The starting design is an antibody Fv directed at an AsnC/Lrp ligand-binding domain protein from Nitrososphaerota. It sits against a mostly helical surface, holding on through the heavy chain's CDR-H3 and the light chain's CDR-L1 and CDR-L2. All structures here are computed, as is the direction of every change in binding, and none has been checked by experiment. Numbering runs sequentially along each chain rather than following an antibody scheme.

Target: MTITVILHIYVESNKLENVCKLLNSMHEVSDVFEVTGDYDVIAVMEAESVSKFREILKTDLLKIEGIKAITSSIVLHTHKRNGEVLEV

Starting design: VH: DVQLQESGPGLVKPSQSLSLTCTVTGYSITSIQDWNWIRQFPGNELEWMGYISSDGSTSYNPSLKSRISITRDTSKNQFFLQLNPVTTEDTATYYCARQNRTTLLLDYWGQGTLVTVSA VL: DIKMTQSPSLMSASPGEKVTMTCSASSSLYLTYWYQQKPRSSPKPWIYLDDTLVSGVPARFSGSGSGTSYSLTISSMEAEDAATYYCQQTDGRTSTFGAGTKLEIK

Folding the sequences together gives this model.
Amino acid sequence: MTITVILHIYVESNKLENVCKLLNSMHEVSDVFEVTGDYDVIAVMEAESVSKFREILKTDLLKIEGIKAITSSIVLHTHKRNGEVLEV
Amino acid sequence: DVQLQESGPGLVKPSQSLSLTCTVTGYSITSIQDWNWIRQFPGNELEWMGYISSDGSTSYNPSLKSRISITRDTSKNQFFLQLNPVTTEDTATYYCARQNRTTLLLDYWGQGTLVTVSA
Amino acid sequence: DIKMTQSPSLMSASPGEKVTMTCSASSSLYLTYWYQQKPRSSPKPWIYLDDTLVSGVPARFSGSGSGTSYSLTISSMEAEDAATYYCQQTDGRTSTFGAGTKLEIK
Repeated sequence: MTITVILHIYVESNKLENVCKLLNSMHEVSDVFEVTGDYDVIAVMEAESVSKFREILKTDLLKIEGIKAITSSIVLHTHKRNGEVLEV
Repeated sequence: DVQLQESGPGLVKPSQSLSLTCTVTGYSITSIQDWNWIRQFPGNELEWMGYISSDGSTSYNPSLKSRISITRDTSKNQFFLQLNPVTTEDTATYYCARQNRTTLLLDYWGQGTLVTVSA
Repeated sequence: DIKMTQSPSLMSASPGEKVTMTCSASSSLYLTYWYQQKPRSSPKPWIYLDDTLVSGVPARFSGSGSGTSYSLTISSMEAEDAATYYCQQTDGRTSTFGAGTKLEIK
């Protein structure tokens, strides 16, 4: 069983392209969006557990040069994905 | 202190299998990083061959995909290269190297081992 | 498969000269890295993420570039800088090395 995490990422203005490329290289990351508004990037990732997510956050994500801060939201339940409604 | 060391036979005959070992000290190969094989031909050209990730998944250079296998023994903290079959064109110095997953830099390299493929 | 060109293949410079070598890629989706290699030694990490110097690399070195064109510059050549420099490009799943630029001291 995996968990889904939505990452809201603030990036140094001159590091955005490289941060996105590094996020693209991570196989745990399924989506990378450059966005308008209060965040610079939204990424979606999968992890085996909250414990594994915390490890990836500490050893990989927070060490990416150019990331100023990450706010994460652990998905409690997915109702629809890729245009398909999911049953519980 | 992370160190990588290549070992294996220095001479292999054509049509046989090349097998090399990389022994890693100072870092667990099951921790978050990717473990690479790179070779350098006599003309000094470098070729990335492939890696095995911390979770055991692999990625290979498409030009080698039919002949290459990278495996590991986590209890000995070693990973391995097999290239089968080999030709004289596979004569090269073979390096193992760690790729940092955060930067993608090949940050630690072994000393390299020369493998000659000759009848 | 990443297609890339590194140039020149060979160059010479006198002490104090500015040196520039280039690395170009088939796509802007790749990250660029530089390695220094001296004879009978393994490549050493030198510049990563296009323009960041590895710890211990002299400040006279710099990396630059964007899109598909990248360069390594030495602001003032020193004898110890004579080496072969390889660029590497990667997307994290595959990698390609340039053919190298051999830099000699005059």

Heavy-chain Arg101 forms salt bridges with the target's Glu28 and Asp60. Beside it, Thr102 hydrogen-bonds to the backbone of target Thr59 and rests against Lys63 and Ile64, while heavy-chain Leu104 lies on target Leu22 and Ser25. Light-chain Leu31 and Leu49 also meet Leu22, with Leu31 extending to target Asn18 and Lys21. Light-chain Ser28 and Tyr30 make backbone hydrogen bonds with Lys21.

The first candidate, heavy-chain T103V, is a poorer predicted binder than the starting design. Thr103 in CDR-H3 only grazes target Leu22, and with valine the complex cannot be modelled reliably. The two side chains are similar in shape, so the missing hydroxyl may matter to the loop, but the contacts do not show how.

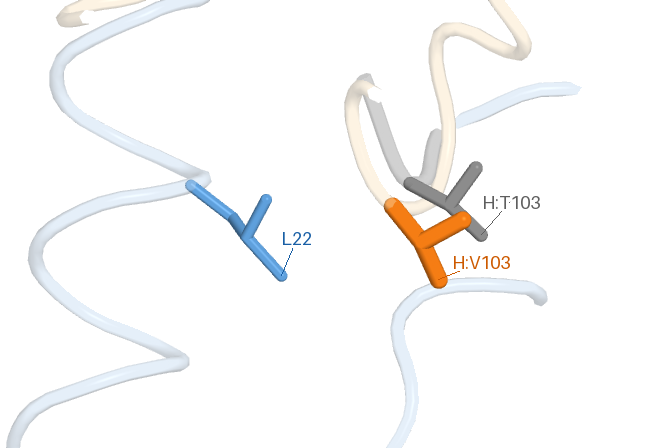
Heavy-chain T103V beside target Leu22, with the old side chain in gray, the new one in orange and target residues in blue. The close-ups each come from a single predicted structure, whose polar contacts are dashed; the text counts only contacts that most of the models share.

Light-chain L31Q also ranks lower than the start. Leu31 covers target Leu22 and touches Asn18 and Lys21, whereas the glutamine variant has no dependable placement. A polar amide is probably a poor substitute for leucine against this hydrophobic spot.

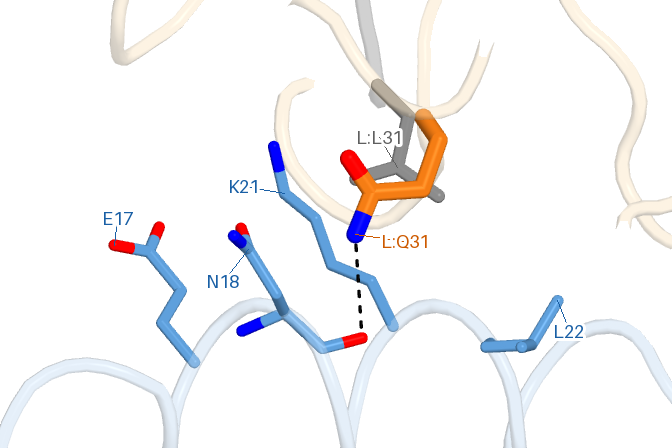
Light-chain L31Q with target Glu17, Asn18, Lys21 and Leu22.

With heavy-chain I32T, predicted affinity increases. Isoleucine at this CDR-H1 position only skims the target's Lys52, Glu55, Thr59 and Asp60. Threonine settles against Glu55 and Asp60 and hydrogen-bonds to Asp60, which suggests that a small hydroxyl-bearing side chain suits this acidic stretch of helix. The gain comes despite the loss of the hydrogen bonds from heavy-chain Thr102 to Thr59 and from light-chain Tyr30 to Lys21. This candidate becomes the best design so far.

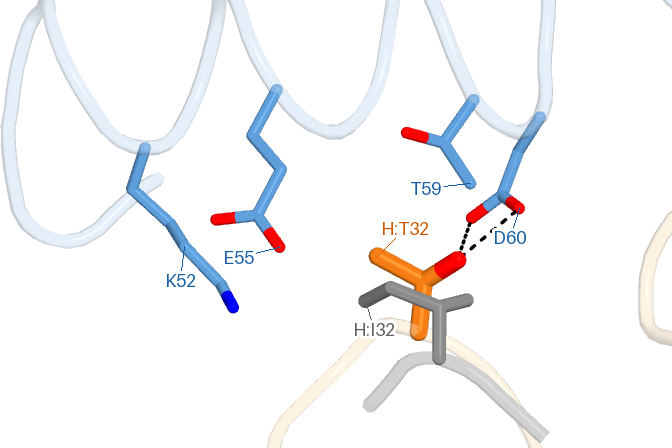
Heavy-chain I32T with target Lys52, Glu55, Thr59 and Asp60.

Adding heavy-chain D34Y is predicted to be tolerated, with essentially no change in rank. Asp34, in CDR-H1, has no lasting contact with the target, and tyrosine just reaches Ser25 and His27. Light-chain Tyr30 regains its backbone bond with Lys21, but heavy-chain Thr32 loses its packing against Glu55. These shifts may cancel out, and the edit is not kept.

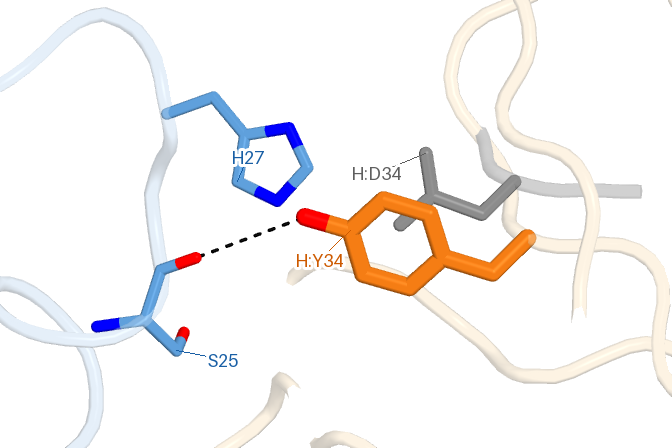
Heavy-chain D34Y near target Ser25 and His27.

The next candidate, heavy-chain Q99R/T103S/L104M, is predicted to bind much more tightly. Of these CDR-H3 positions, 99 makes no consistent target contact before or after, and serine at 103 grazes Leu22 just as threonine does. The visible change is at 104, where leucine lies on target Leu22 and Ser25 but methionine lies on Ser25 and Met26. Its longer, flexible side chain may fit better where the helix gives way to a loop. Heavy-chain Arg101 also gains packing against Asp60, although heavy-chain Asp55 now sits near the like charges of target Glu28 and Glu48. This comparison alone cannot apportion the credit, and all three edits are carried forward.

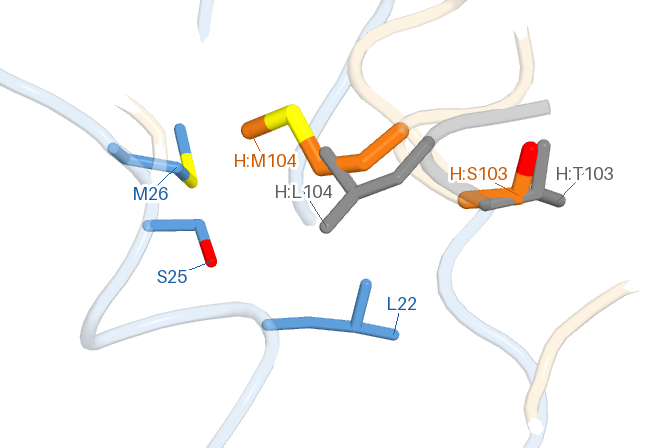
Heavy-chain L104M and T103S with target Leu22, Ser25 and Met26.

Heavy-chain S53M/S54T together with light-chain R93S ranks far below this new best design. In CDR-H2, Met53 leans on target His27, which serine hardly reaches, and position 54 stays at the fringe of Lys52. Light-chain position 93 has no regular target contact either way. In CDR-H1, heavy-chain Thr32 gains a hydrogen bond to Thr59, but Thr30 and Ser31 lose their backbone bonds with target Lys52, and Ser31 loses its bond to Glu55. That loosening could explain the drop, though no single edit can be blamed.

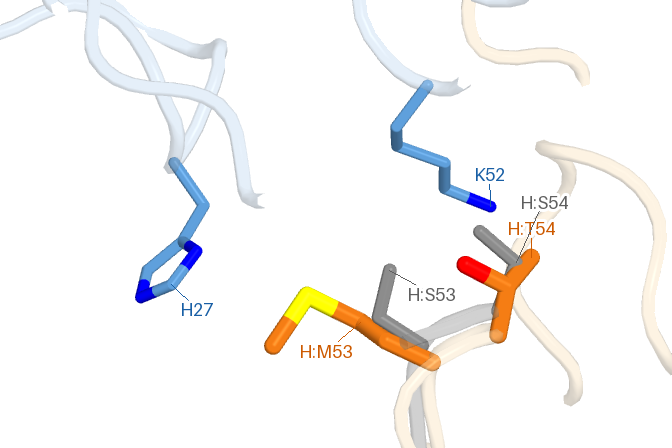
Heavy-chain S53M and S54T with target His27 and Lys52.

Heavy-chain D34Y, now made on the design with the altered CDR-H3, is predicted to be highly damaging. Asp34 still has no stable target contact, yet replacing it leaves the complex without a trustworthy model. Perhaps the new CDR-H3 leaves less room for a ring, or depends on the aspartate. Either way, an edit that is neutral in one background need not be neutral in another.

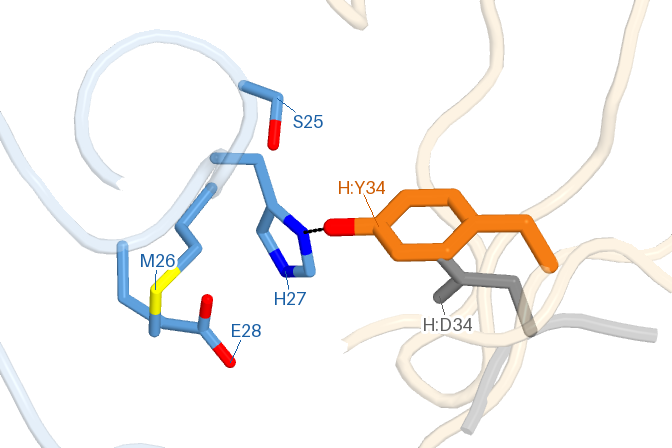
Heavy-chain D34Y with target Ser25, Met26, His27 and Glu28.

Predicted affinity decreases with heavy-chain S54T/S103G plus light-chain S28Y. Thr54 turns a glancing contact with target Lys52 into a hydrogen bond, Gly103 remains marginal to Leu22, and Tyr28 keeps the backbone bond with Lys21. However, heavy-chain Ser31 loses its bonds with Lys52 and Glu55, and Thr32 no longer nestles against Asp60. The new bond apparently does not make up for the weakened CDR-H1 contacts, whichever edit is responsible.

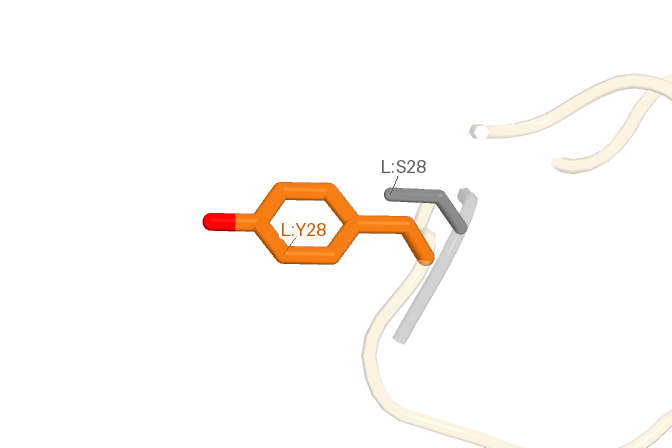
Light-chain S28Y, with no target residue close enough to be drawn.

Reverting one position with heavy-chain M104L gives a much poorer predicted binder. Leucine gives up methionine's contacts with target Ser25 and Met26 and rests on Leu22 instead, while heavy-chain Thr30 and Ser31 lose their bonds to the Lys52 and Glu55 patch. Because Arg99 and Ser103 stay in place, this candidate isolates Met104 as important in this background. It may help seat the whole heavy chain.

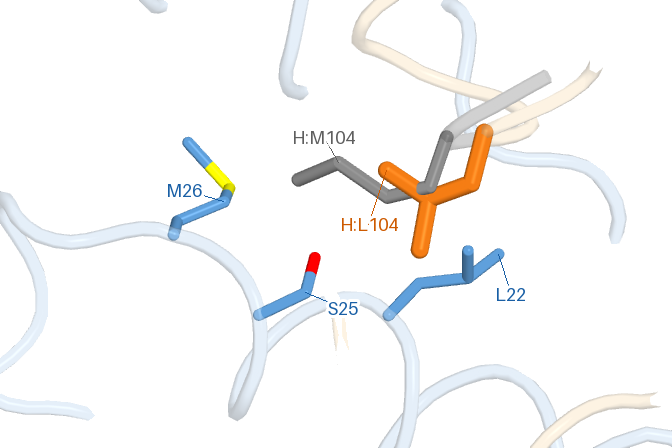
Heavy-chain M104L with target Leu22, Ser25 and Met26.

Light-chain D91L, in CDR-L3, is predicted to bind far more weakly. Asp91 lightly touches target Asn24 and Ser25, and leucine loses even that, although light-chain Arg93 comes to lie against His27. A hydrophobic side chain seems ill suited to this polar edge of the site.

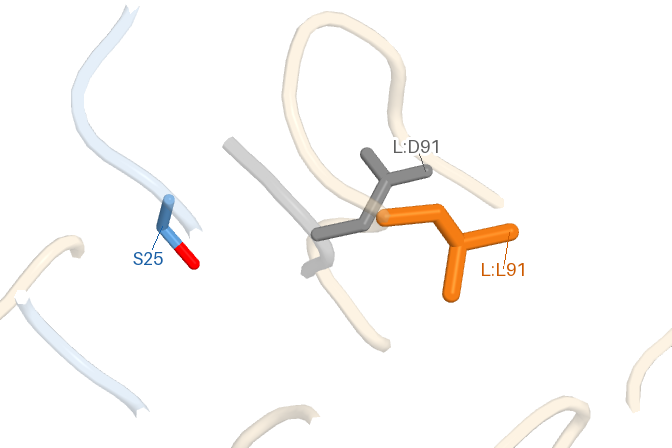
Light-chain D91L near target Ser25.

Next door, light-chain G92A ranks much lower than the best design so far. Gly92 only brushes target Ser25, but with alanine the model finds no convincing arrangement. There may be no room for a methyl group, or the loop may need a backbone shape that glycine adopts more easily.

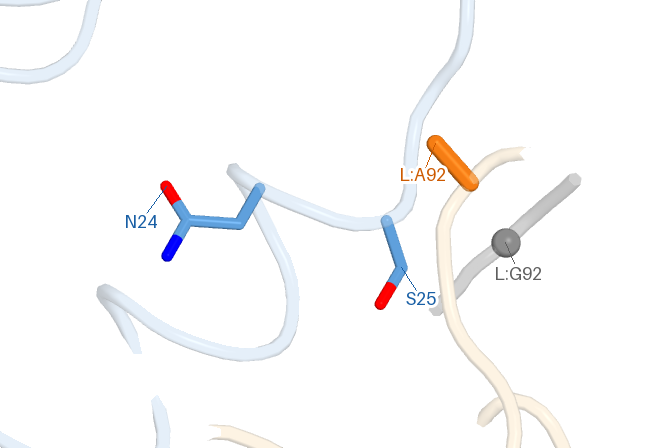
Light-chain G92A, laid onto the earlier design's pose, with target Asn24 and Ser25.

The conservative edit light-chain D91N also lowers predicted affinity, though less than leucine does. Asparagine keeps the same faint contact with target Asn24 and Ser25, so the contacts do not explain the loss. Taken together, the two substitutions suggest that polarity helps here and that the negative charge adds something more.

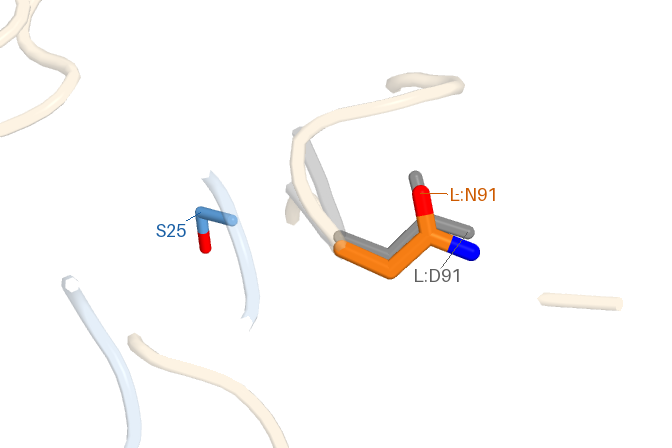
Light-chain D91N near target Ser25.

Heavy-chain S31R/T32S/S53E is a far poorer predicted binder. Arg31 loses serine's bonds with target Lys52 and Glu55 and only skims Glu55, despite its opposite charge. Ser32 hydrogen-bonds to Thr59 and Asp60 but lacks threonine's packing against that helix. Glu53 lies against His27 and bonds to it, while bringing a negative charge near Glu28. Heavy-chain Asp55 moves away from Glu28 and loses its own bond to His27, and Thr30 loses its bond with Lys52. Several of these changes could be costly, and their effects cannot be separated.

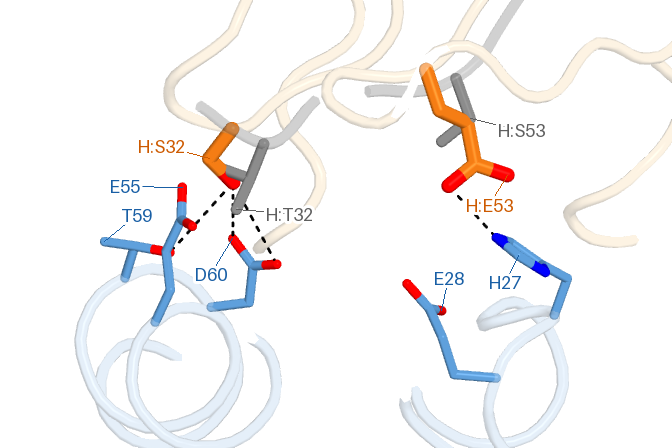
Heavy-chain T32S and S53E with target His27, Glu28, Glu55, Thr59 and Asp60.

With heavy-chain D55H, predicted affinity decreases sharply. Asp55 in CDR-H2 hydrogen-bonds to target His27 while sitting near Glu28 and Glu48. Histidine removes that like-charge pairing, but it leaves His27 to bond with and lie against Lys52. Heavy-chain Thr32 loses its packing on Thr59 and Asp60, while light-chain Leu29, Tyr30 and Thr90 pick up contacts around target Asn24 and Ser25. The Fv appears to shift, so the His27 bond may be worth more than the nearby repulsion costs.

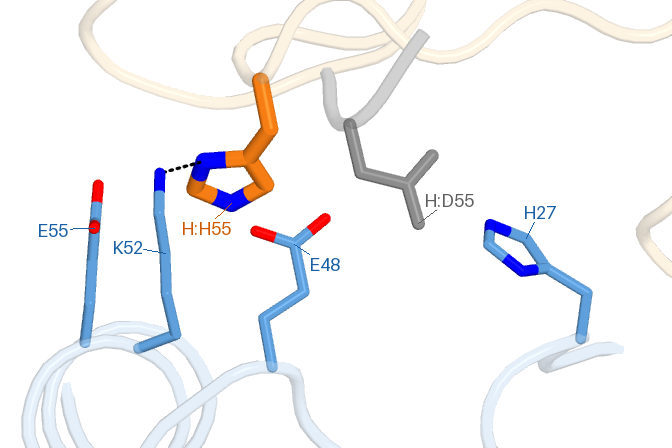
Heavy-chain D55H with target His27, Glu48, Lys52 and Glu55.

Light-chain L49W is predicted to be very damaging. Leu49 in CDR-L2 sits against target Leu22, and the tryptophan variant cannot be placed with any certainty. Both residues are hydrophobic, so the likely problem is the bulk of the indole ring.

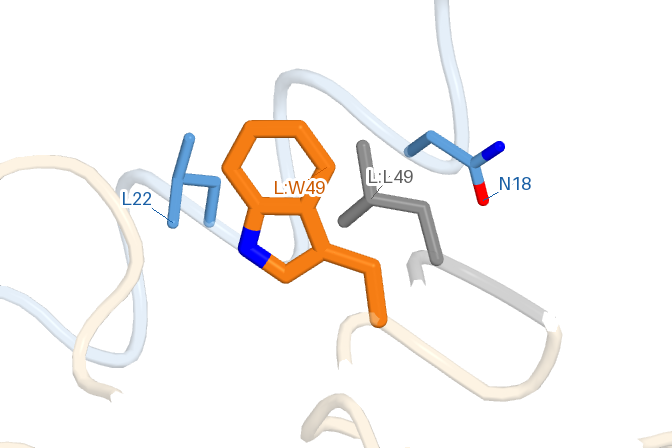
Light-chain L49W with target Asn18 and Leu22.

Light-chain L31I is predicted to bind more weakly than the best design so far. Isoleucine meets target Lys21 and Leu22 just as leucine does, leaving no obvious lost contact. Since glutamine also ranks lower here, the position probably rewards leucine's particular shape as well as its hydrophobicity.

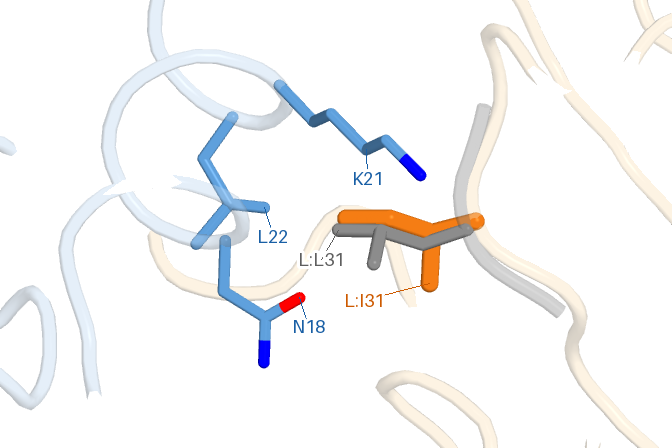
Light-chain L31I with target Asn18, Lys21 and Leu22.

Heavy-chain R101M ranks far lower. Arg101 pairs with target Glu28 and Asp60 and lies along Asp60, and without it no reliable complex emerges. Methionine offers a long side chain but no charge, which points to the salt bridges as an anchor.

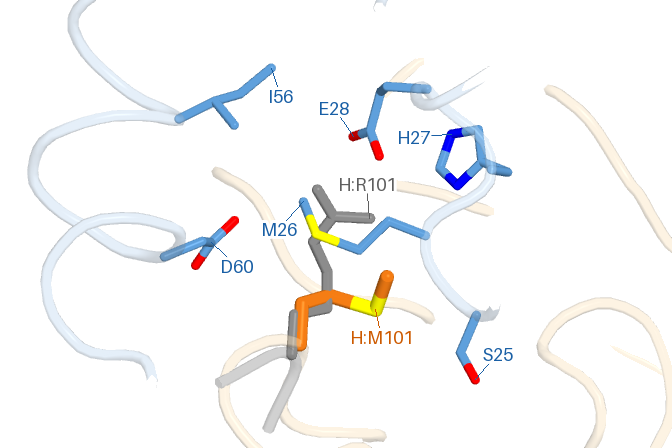
Heavy-chain R101M with target Ser25, Met26, His27, Glu28, Ile56 and Asp60.

Heavy-chain N100I is predicted to be advantageous, and it is kept. Neither asparagine nor isoleucine makes sustained contact with the target, so the interface does not account for the gain. Isoleucine may steady CDR-H3 next to Arg101, but that is conjecture.

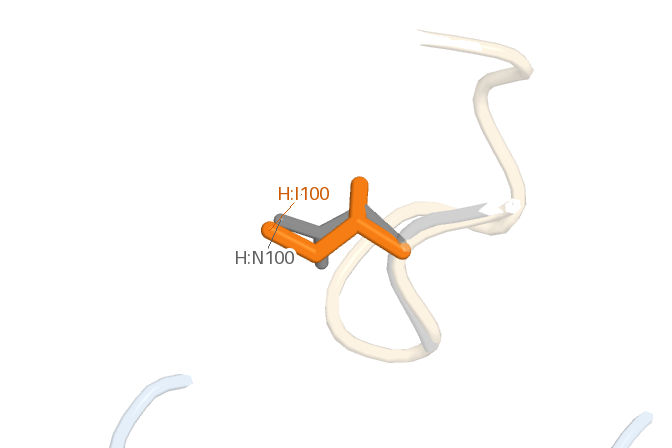
Heavy-chain N100I, with no target residue close enough to be drawn.

The best design overall carries heavy-chain I32T/Q99R/N100I/T103S/L104M and an unchanged light chain. It is a much better predicted binder than the start, and its interface is modelled with confidence.

Final design: VH: DVQLQESGPGLVKPSQSLSLTCTVTGYSITSTQDWNWIRQFPGNELEWMGYISSDGSTSYNPSLKSRISITRDTSKNQFFLQLNPVTTEDTATYYCARRIRTSMLLDYWGQGTLVTVSA VL: DIKMTQSPSLMSASPGEKVTMTCSASSSLYLTYWYQQKPRSSPKPWIYLDDTLVSGVPARFSGSGSGTSYSLTISSMEAEDAATYYCQQTDGRTSTFGAGTKLEIK

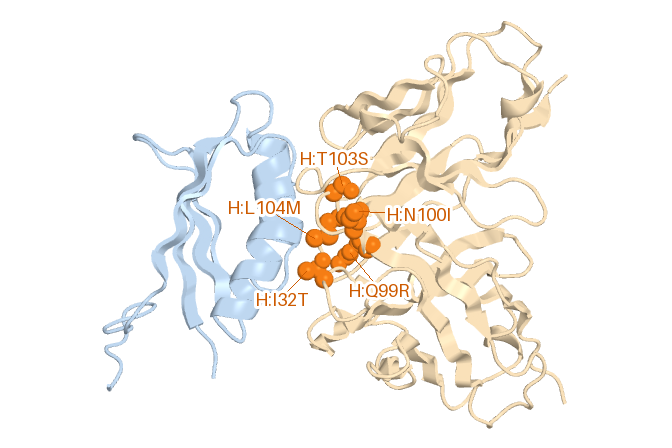
The whole final complex, with the target in pale blue, the binder in pale orange and side chains that differ from the start as orange spheres.

For this target, the predictions favor an arginine at heavy-chain 101 to bridge Glu28 and Asp60, and a methionine at heavy-chain 104 to lie over Ser25 and Met26. Along the helix bearing the target's Lys52, Glu55, Thr59 and Asp60, they favor small polar residues, as in heavy-chain Thr30, Ser31, Thr32 and Ser54, whose hydrogen bonds involve both backbone and side chains. Target His27 is best served by heavy-chain Asp55, even with Glu28 close by. On the other side of the site, they favor leucines at light-chain 31 and 49 against target Leu22, with a backbone bond from light-chain Ser28 to Lys21.

The predictions argue against removing the charge at heavy-chain 101, adding bulk at light-chain 49, changing the polarity or branching at light-chain 31, and trading the CDR-H1 contacts for new ones nearby. They also favor keeping heavy-chain Asp34 and light-chain Asp91 and Gly92, where substitutions can cost a great deal of predicted affinity even though these residues make little or no contact with the target.